Designing a minibinder against muconolactone delta-isomerase

How does a small protein hold on to a surface made of exposed strands and proline-rich loops? Such a site mixes greasy side chains with amides, charges and open backbone, and any polar group that a binder covers needs a new partner to replace the water it loses. We meet this problem in muconolactone delta-isomerase from Mycobacteriaceae.

Here is the target: MSSIGFVVPVPAGKEQADREWMSALDGEKRAEYLTEWKKAGFKHHTVWQQQTPNGTVDIVYLEADDIPTAMQAVTSSDSPFHQWFRERVRDVHDLDLTQQNPPTPTLLHDASF

And here is our starting minibinder, of 63 residues: NPFRYRRFGISEEQYKRAKAIFERELRREKERNGVTEEEEKQARSYFEWNIATMGVLGLPIDQ

Predicted structure:
Amino acid sequence: MSSIGFVVPVPAGKEQADREWMSALDGEKRAEYLTEWKKAGFKHHTVWQQQTPNGTVDIVYLEADDIPTAMQAVTSSDSPFHQWFRERVRDVHDLDLTQQNPPTPTLLHDASF
Amino acid sequence: NPFRYRRFGISEEQYKRAKAIFERELRREKERNGVTEEEEKQARSYFEWNIATMGVLGLPIDQ
Repeated sequence: MSSIGFVVPVPAGKEQADREWMSALDGEKRAEYLTEWKKAGFKHHTVWQQQTPNGTVDIVYLEADDIPTAMQAVTSSDSPFHQWFRERVRDVHDLDLTQQNPPTPTLLHDASF
Repeated sequence: NPFRYRRFGISEEQYKRAKAIFERELRREKERNGVTEEEEKQARSYFEWNIATMGVLGLPIDQ
């Protein structure tokens, strides 16, 4: 099991749109999301939206047995759901997941109880 | 695109300075160690993502 966390910028004025598309993953897109992301190998997906004095970021946490392999589906799959997901990221974050990826963070500590 | 980076809290002038610093550092790395085409593409992707993130966090991007 591998995990990764990273920060995604939220352009000014996109904060509500960001919350709405995230909630669609528990709503009208839930069935497709669970099917496609489980098939890609994801085991856990959490997104927090954090406001700061200067702007807003999302904090993303992912688990999968093989993170690089699971991410290939998000960046490259032609399924309608993965295309929709990339379109949401482009509209909300002004990022193109087919060309851009987050820097790889350094894991400093990991404990289970 | 200057309008694009404004929503991340970055002025066109700040972006141009940050980009110039990045291009200078990339050129130095190419001269020192060489850089493959894939490595350069990844570095440019990281730059765009990091600049946007630093902008929304209010961190200096052009130093």

Every complex we discuss is a computed model, so each binding outcome is a prediction rather than a measurement. At each step, a script makes substitutions in the best binder so far, which we call the working design.

Step 1. We begin with W49N and T53V, and the variant scores far below the working design. The binder's Trp49, in its second helix, hydrogen-bonds to the backbone of target Val7 and lies against Val8, Pro9, Leu95, Leu97 and the stretch from Gln100 to Pro103. Binder Thr53 also touches Val7. After the change, no reliable complex emerges. A small amide cannot cover what an indole covers, so losing tryptophan is the likelier cause.

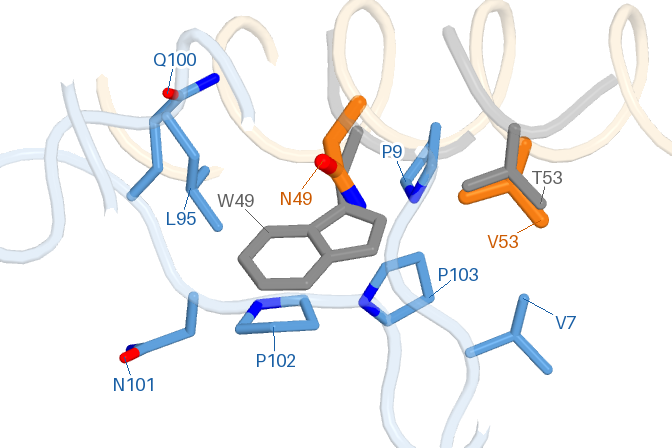
W49N and T53V are shown with old side chains in gray, new ones in orange, and target residues including Val7, Pro9 and Leu95 in blue. Each close-up shows one of several predicted models, with close polar atoms joined by dashes; the discussion ignores those that don't recur across predictions.

Step 2. E48Q with W49T also scores far below the working design, and the binder's placement becomes uncertain. Its Glu48 only grazes target Gln100, whereas threonine at 49 gives up the whole aromatic surface. Both failures remove Trp49, which strengthens our suspicion, although neither changes it alone.

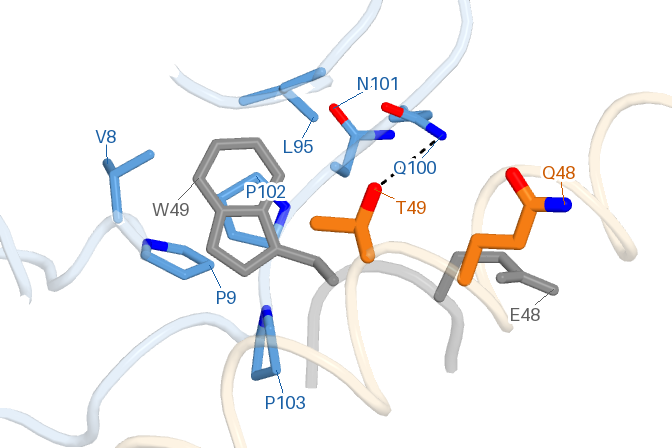
W49T and E48Q are drawn with target Val8, Pro9, Leu95 and Gln100 to Pro103.

Step 3. In the binder's opening loop, R4Y and R7Y give a variant that scores below the working design. Binder Arg4 forms a salt bridge with target Asp94 and a hydrogen bond to its backbone. Binder Arg7 rests on target Pro11, near Lys14, and makes a backbone hydrogen bond with Ala12. Tyrosine cannot supply a salt bridge, which may be why the variant has no dependable placement.

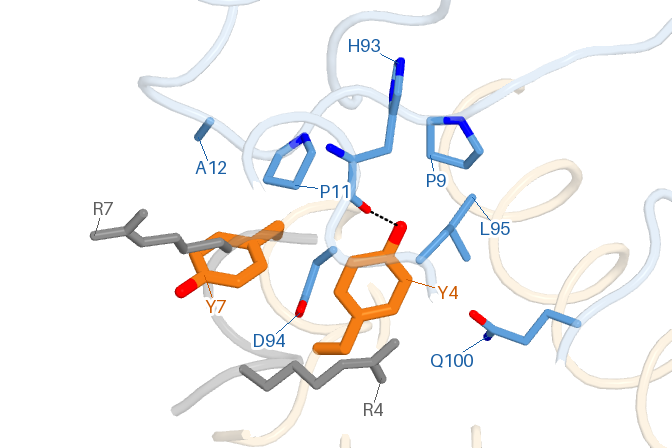
R4Y and R7Y appear with target Pro11, Ala12, His93 and Asp94.

Step 4. Y46Q and V56T together score about level with the working design, which we keep. Binder Tyr46 lies against target Pro102 and Pro103, while glutamine touches Asn101 and Pro103. Threonine at 56, shaped much like valine, still meets target Pro9 but loses the Val57 contact and a backbone hydrogen bond to Gly55. Binder Ser45 gains a hydrogen bond to target Asn101 as a few other contacts fade. The ring at 46 appears dispensable.

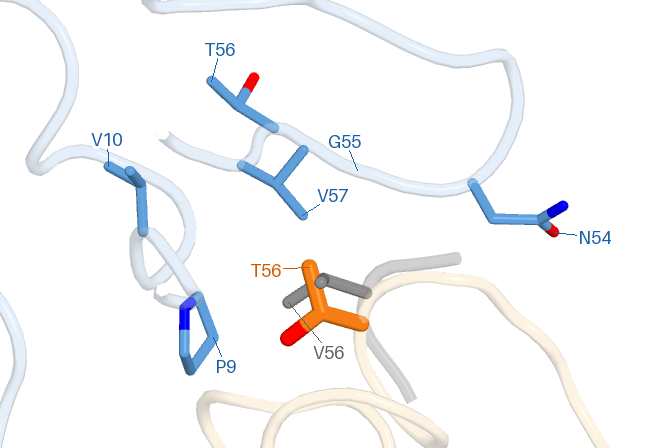
V56T is shown with target Pro9, Gly55, Thr56 and Val57.

Step 5. With E48R and G58N, the design scores below the working design and cannot be positioned with confidence. Binder Glu48 and Gly58 only brush target Gln100 and Asn54, respectively, so the contacts explain little. Reversing a charge could be costly, as could replacing a flexible loop glycine.

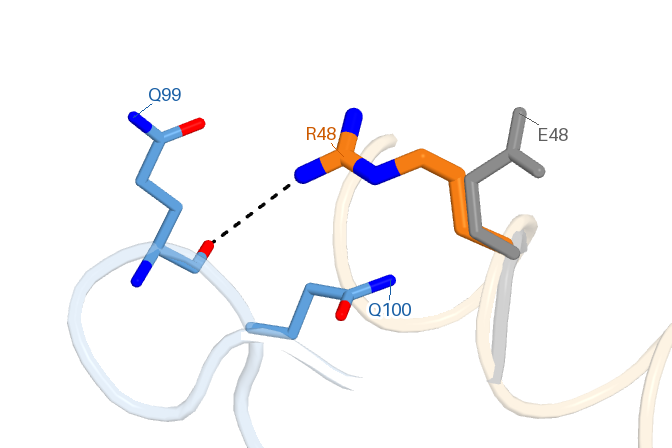
E48R is drawn beside target Gln99 and Gln100.

Step 6. N1S, K19E and Y46D come next, and they score above the working design, so we carry all three forward. Binder positions 1 and 19 make no lasting contact with the target before or after. Aspartate at 46 keeps the contact with target Pro103 and gives up Pro102, while binder Gln42 gains a hydrogen bond to target Asn101. A smaller residue may let the helix settle against this loop, but we cannot divide the credit.

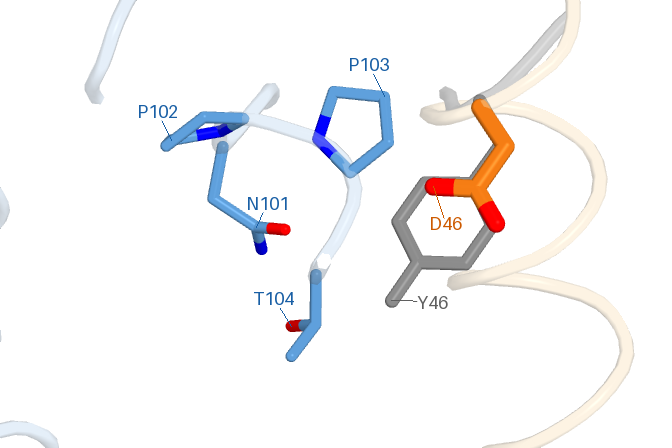
Y46D appears alongside target Asn101 to Thr104.

Step 7. The combination of R4L, R7A and S45E scores far below the new working design, without a trustworthy complex. Leucine cannot continue Arg4's salt bridge with target Asp94, and alanine offers little to target Pro11. Binder Ser45 hydrogen-bonds to the backbone of target Asn101, where a longer, charged glutamate may fit poorly. Any of these could contribute.

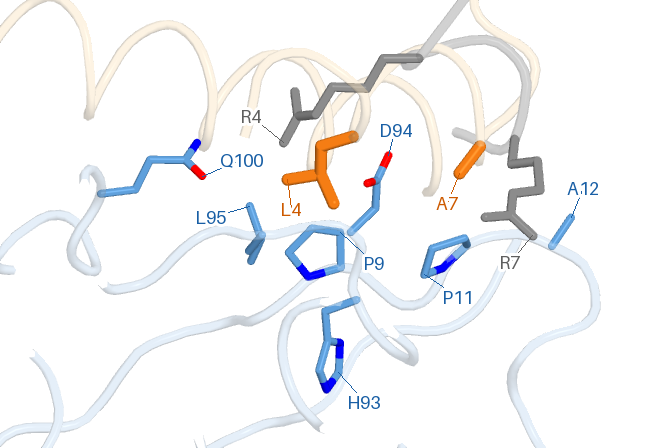
R4L and R7A are overlaid on the earlier design's pose, near target Pro11, Ala12 and Asp94.

Step 8. Pairing R4L with F8M again scores far below the working design. The binder's Phe8 sets its ring against target Pro9, Pro11 and Asp94, and the variant has no convincing placement. Methionine is greasy but lacks the flat, rigid face that suits proline rings. The Arg4 salt bridge goes too, so either loss might be responsible.

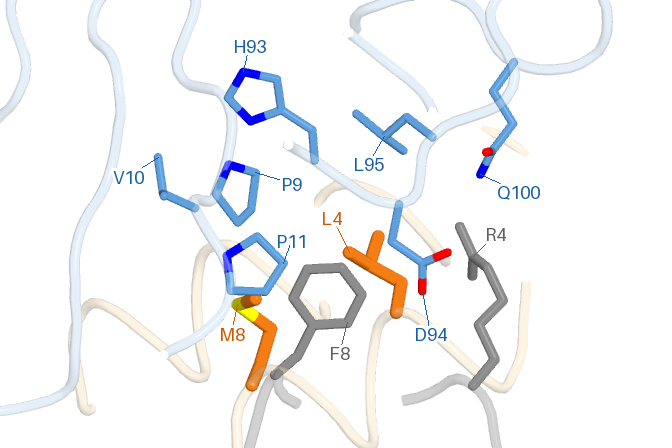
F8M and R4L are shown with target Pro9, Pro11, His93 and Asp94.

Step 9. In the binder's first helix, E13A and Y15F score above the working design, and both stay. Neither position touches the target consistently, with either side chain, yet binder Glu48 now hydrogen-bonds to target Gln100. Alanine favors helices and phenylalanine sheds a polar hydroxyl, so perhaps the binder's own fold benefits. The contacts alone cannot tell us.

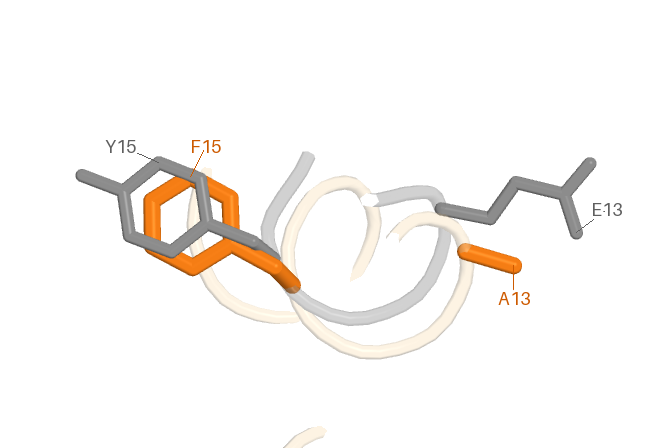
E13A and Y15F are shown, with no target residue close enough to be drawn.

Step 10. R7M with L57R scores far below the working design, and the model no longer settles on a complex. Methionine removes the charge from the binder residue beside target Pro11. Binder Leu57 lies against target Val57, so arginine brings a charge to a hydrocarbon contact. That mismatch is a plausible cause, though it is not tested separately.

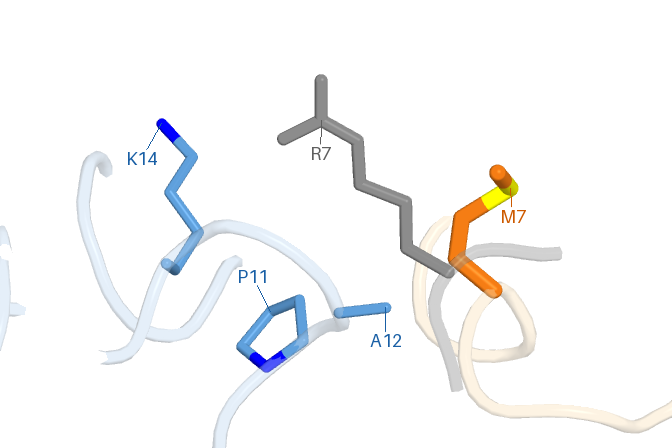
R7M is superimposed on the earlier design's pose, beside target Pro11, Ala12 and Lys14.

Step 11. For R7K and R27A, the variant scores roughly even with the working design, and neither is kept. Lysine at 7 still touches target Pro11 and adds a salt bridge with Asp94, but lacks the backbone hydrogen bond to Ala12. Binder Phe8 loses target Asp94, and Trp49 loses Pro9. Position 27 has no regular target partner either way. The gains and losses seem to cancel.

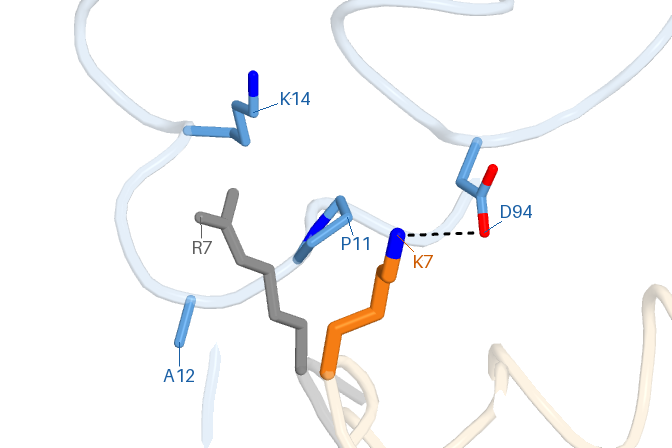
R7K is drawn with target Pro11, Ala12, Lys14 and Asp94.

Step 12. R7Y, F8I and A52F yield a design that scores far below the working design and has no reliable placement. The binder's loop loses its charge at 7 and the ring that meets target Pro9 and Pro11. Binder Ala52 already touches Pro9, so phenylalanine there may be too bulky.

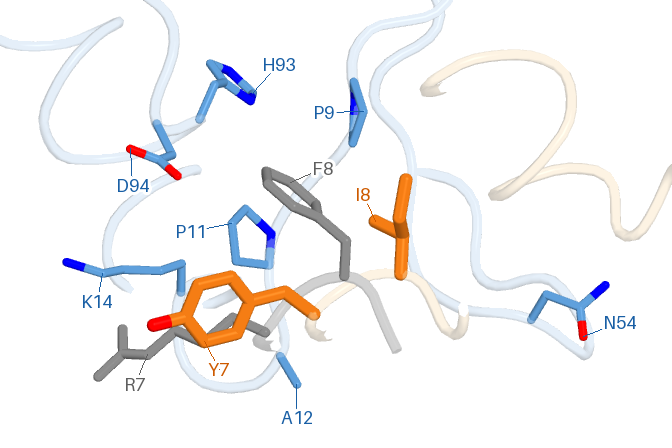
R7Y and F8I appear with target Pro9, Pro11, His93 and Asp94.

Step 13. When we make K41A, A52S and V56K, the result scores far below the working design, leaving the complex in doubt. Binder Lys41 only skims target Gln99. But binder Ala52 and Val56 both rest on target Pro9, and Val56 makes a backbone hydrogen bond with Gly55. A hydroxyl and a long, charged side chain are probably poor company for that proline.

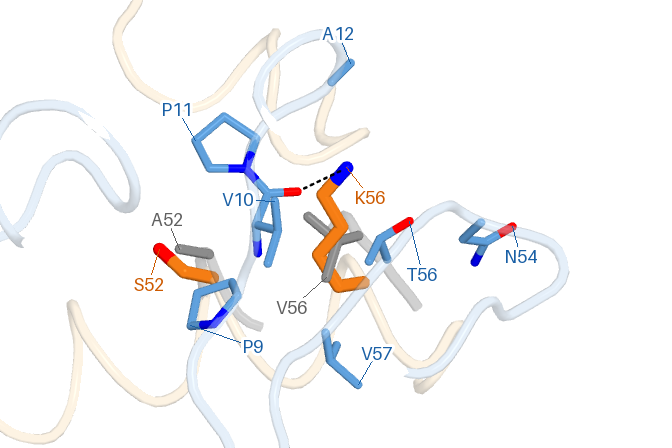
V56K and A52S are shown with target Pro9, Val10, Thr56 and Val57.

Step 14. N50Q and V56D likewise score far below the working design, with no credible placement. Binder Asn50 has only a glancing contact with target Pro103, while aspartate at 56 would bring a carboxylate against Pro9. Recall that threonine is tolerated here. We can infer that position 56 prefers a compact, uncharged side chain, though each variant carries other substitutions.

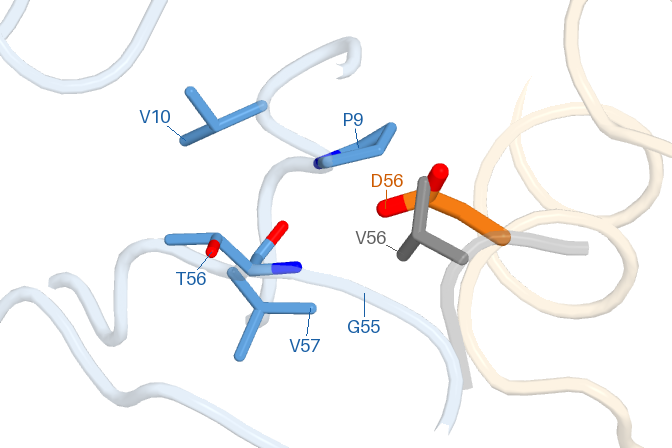
V56D is drawn among target Pro9, Val10, Gly55, Thr56 and Val57.

Step 15. R6E with R7K scores far above the working design, and we adopt both. Position 6 has no persistent target contact as arginine or glutamate. Lysine at 7 leaves target Pro11, Ala12 and the like-charged Lys14, and touches Asp94. Binder Ser1 gains a hydrogen bond to target Arg90, Arg4 lies along Arg90, and Phe8 reaches His93. In exchange, Arg4 loses its hydrogen bond to the Asp94 backbone, and Trp49 and Ala52 lose Pro9. Since R7K brings no gain in step 11, Glu6 or the pairing may be what matters, perhaps by making the loop less positive near Arg90.

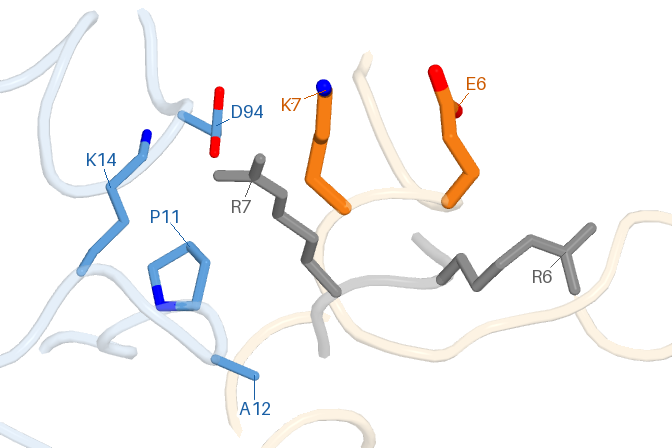
R7K and R6E appear with target Pro11, Ala12, Lys14 and Asp94.

Step 16. D46E and E48D preserve both charges, and the variant scores far below the working design. Glutamate at 46 still touches target Pro103. Aspartate at 48 touches target Gln100 but loses the hydrogen bond, presumably because it is shorter. The binder's loop shifts too: Ser1 and Arg4 leave target Arg90, while Arg4 regains the Asp94 backbone and Lys7 gains Pro11 and a salt bridge with Asp94. Those new contacts evidently do not compensate.

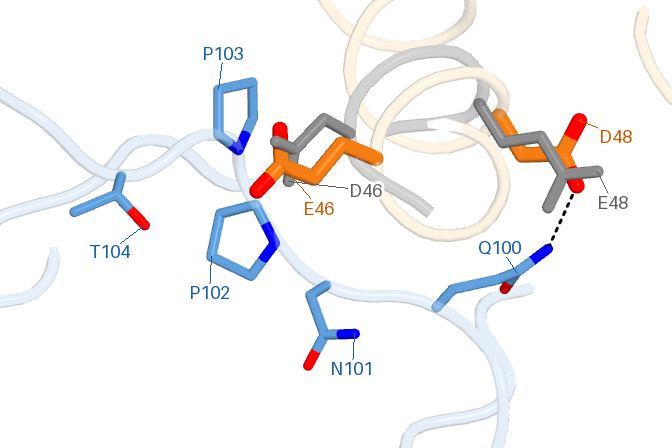
D46E and E48D are shown with target Gln100 to Thr104.

Our best design is therefore the one from step 15, carrying N1S, R6E, R7K, E13A, Y15F, K19E and Y46D. It scores far above the starting design, and its predicted interface is a confident one.

Its sequence is: SPFRYEKFGISEAQFKRAEAIFERELRREKERNGVTEEEEKQARSDFEWNIATMGVLGLPIDQ

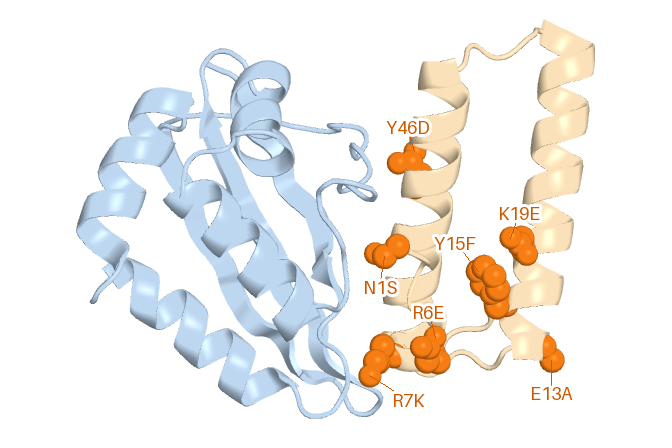
The final complex shows the target in pale blue and the binder in pale orange, with side chains that differ from the start as orange spheres.

So what does this target want? Because substitutions come in groups, these preferences are inferences. The predictions favor tryptophan at binder position 49, bonded to the target's Val7 backbone and spanning Val8, Leu95, Leu97 and Gln100 to Pro103. They favor phenylalanine at 8 against target Pro9, Pro11 and His93, a compact, uncharged residue at 56 beside Pro9, a small one at 52, and leucine at 57 against target Val57.

Around that core, they favor binder Arg4 paired with target Asp94, Glu6 together with Lys7, and Ser1 bonded to target Arg90. Binder Gln42 and Ser45 supply hydrogen bonds to target Asn101, Glu48 supplies one to Gln100, and Asp46 sits beside Pro103. The predictions argue against shrinking Trp49, removing Phe8's ring or Arg4's charge, and placing charges at 56 or 57. They also warn that, at 46 and 48, keeping the charges while changing side-chain lengths can be costly.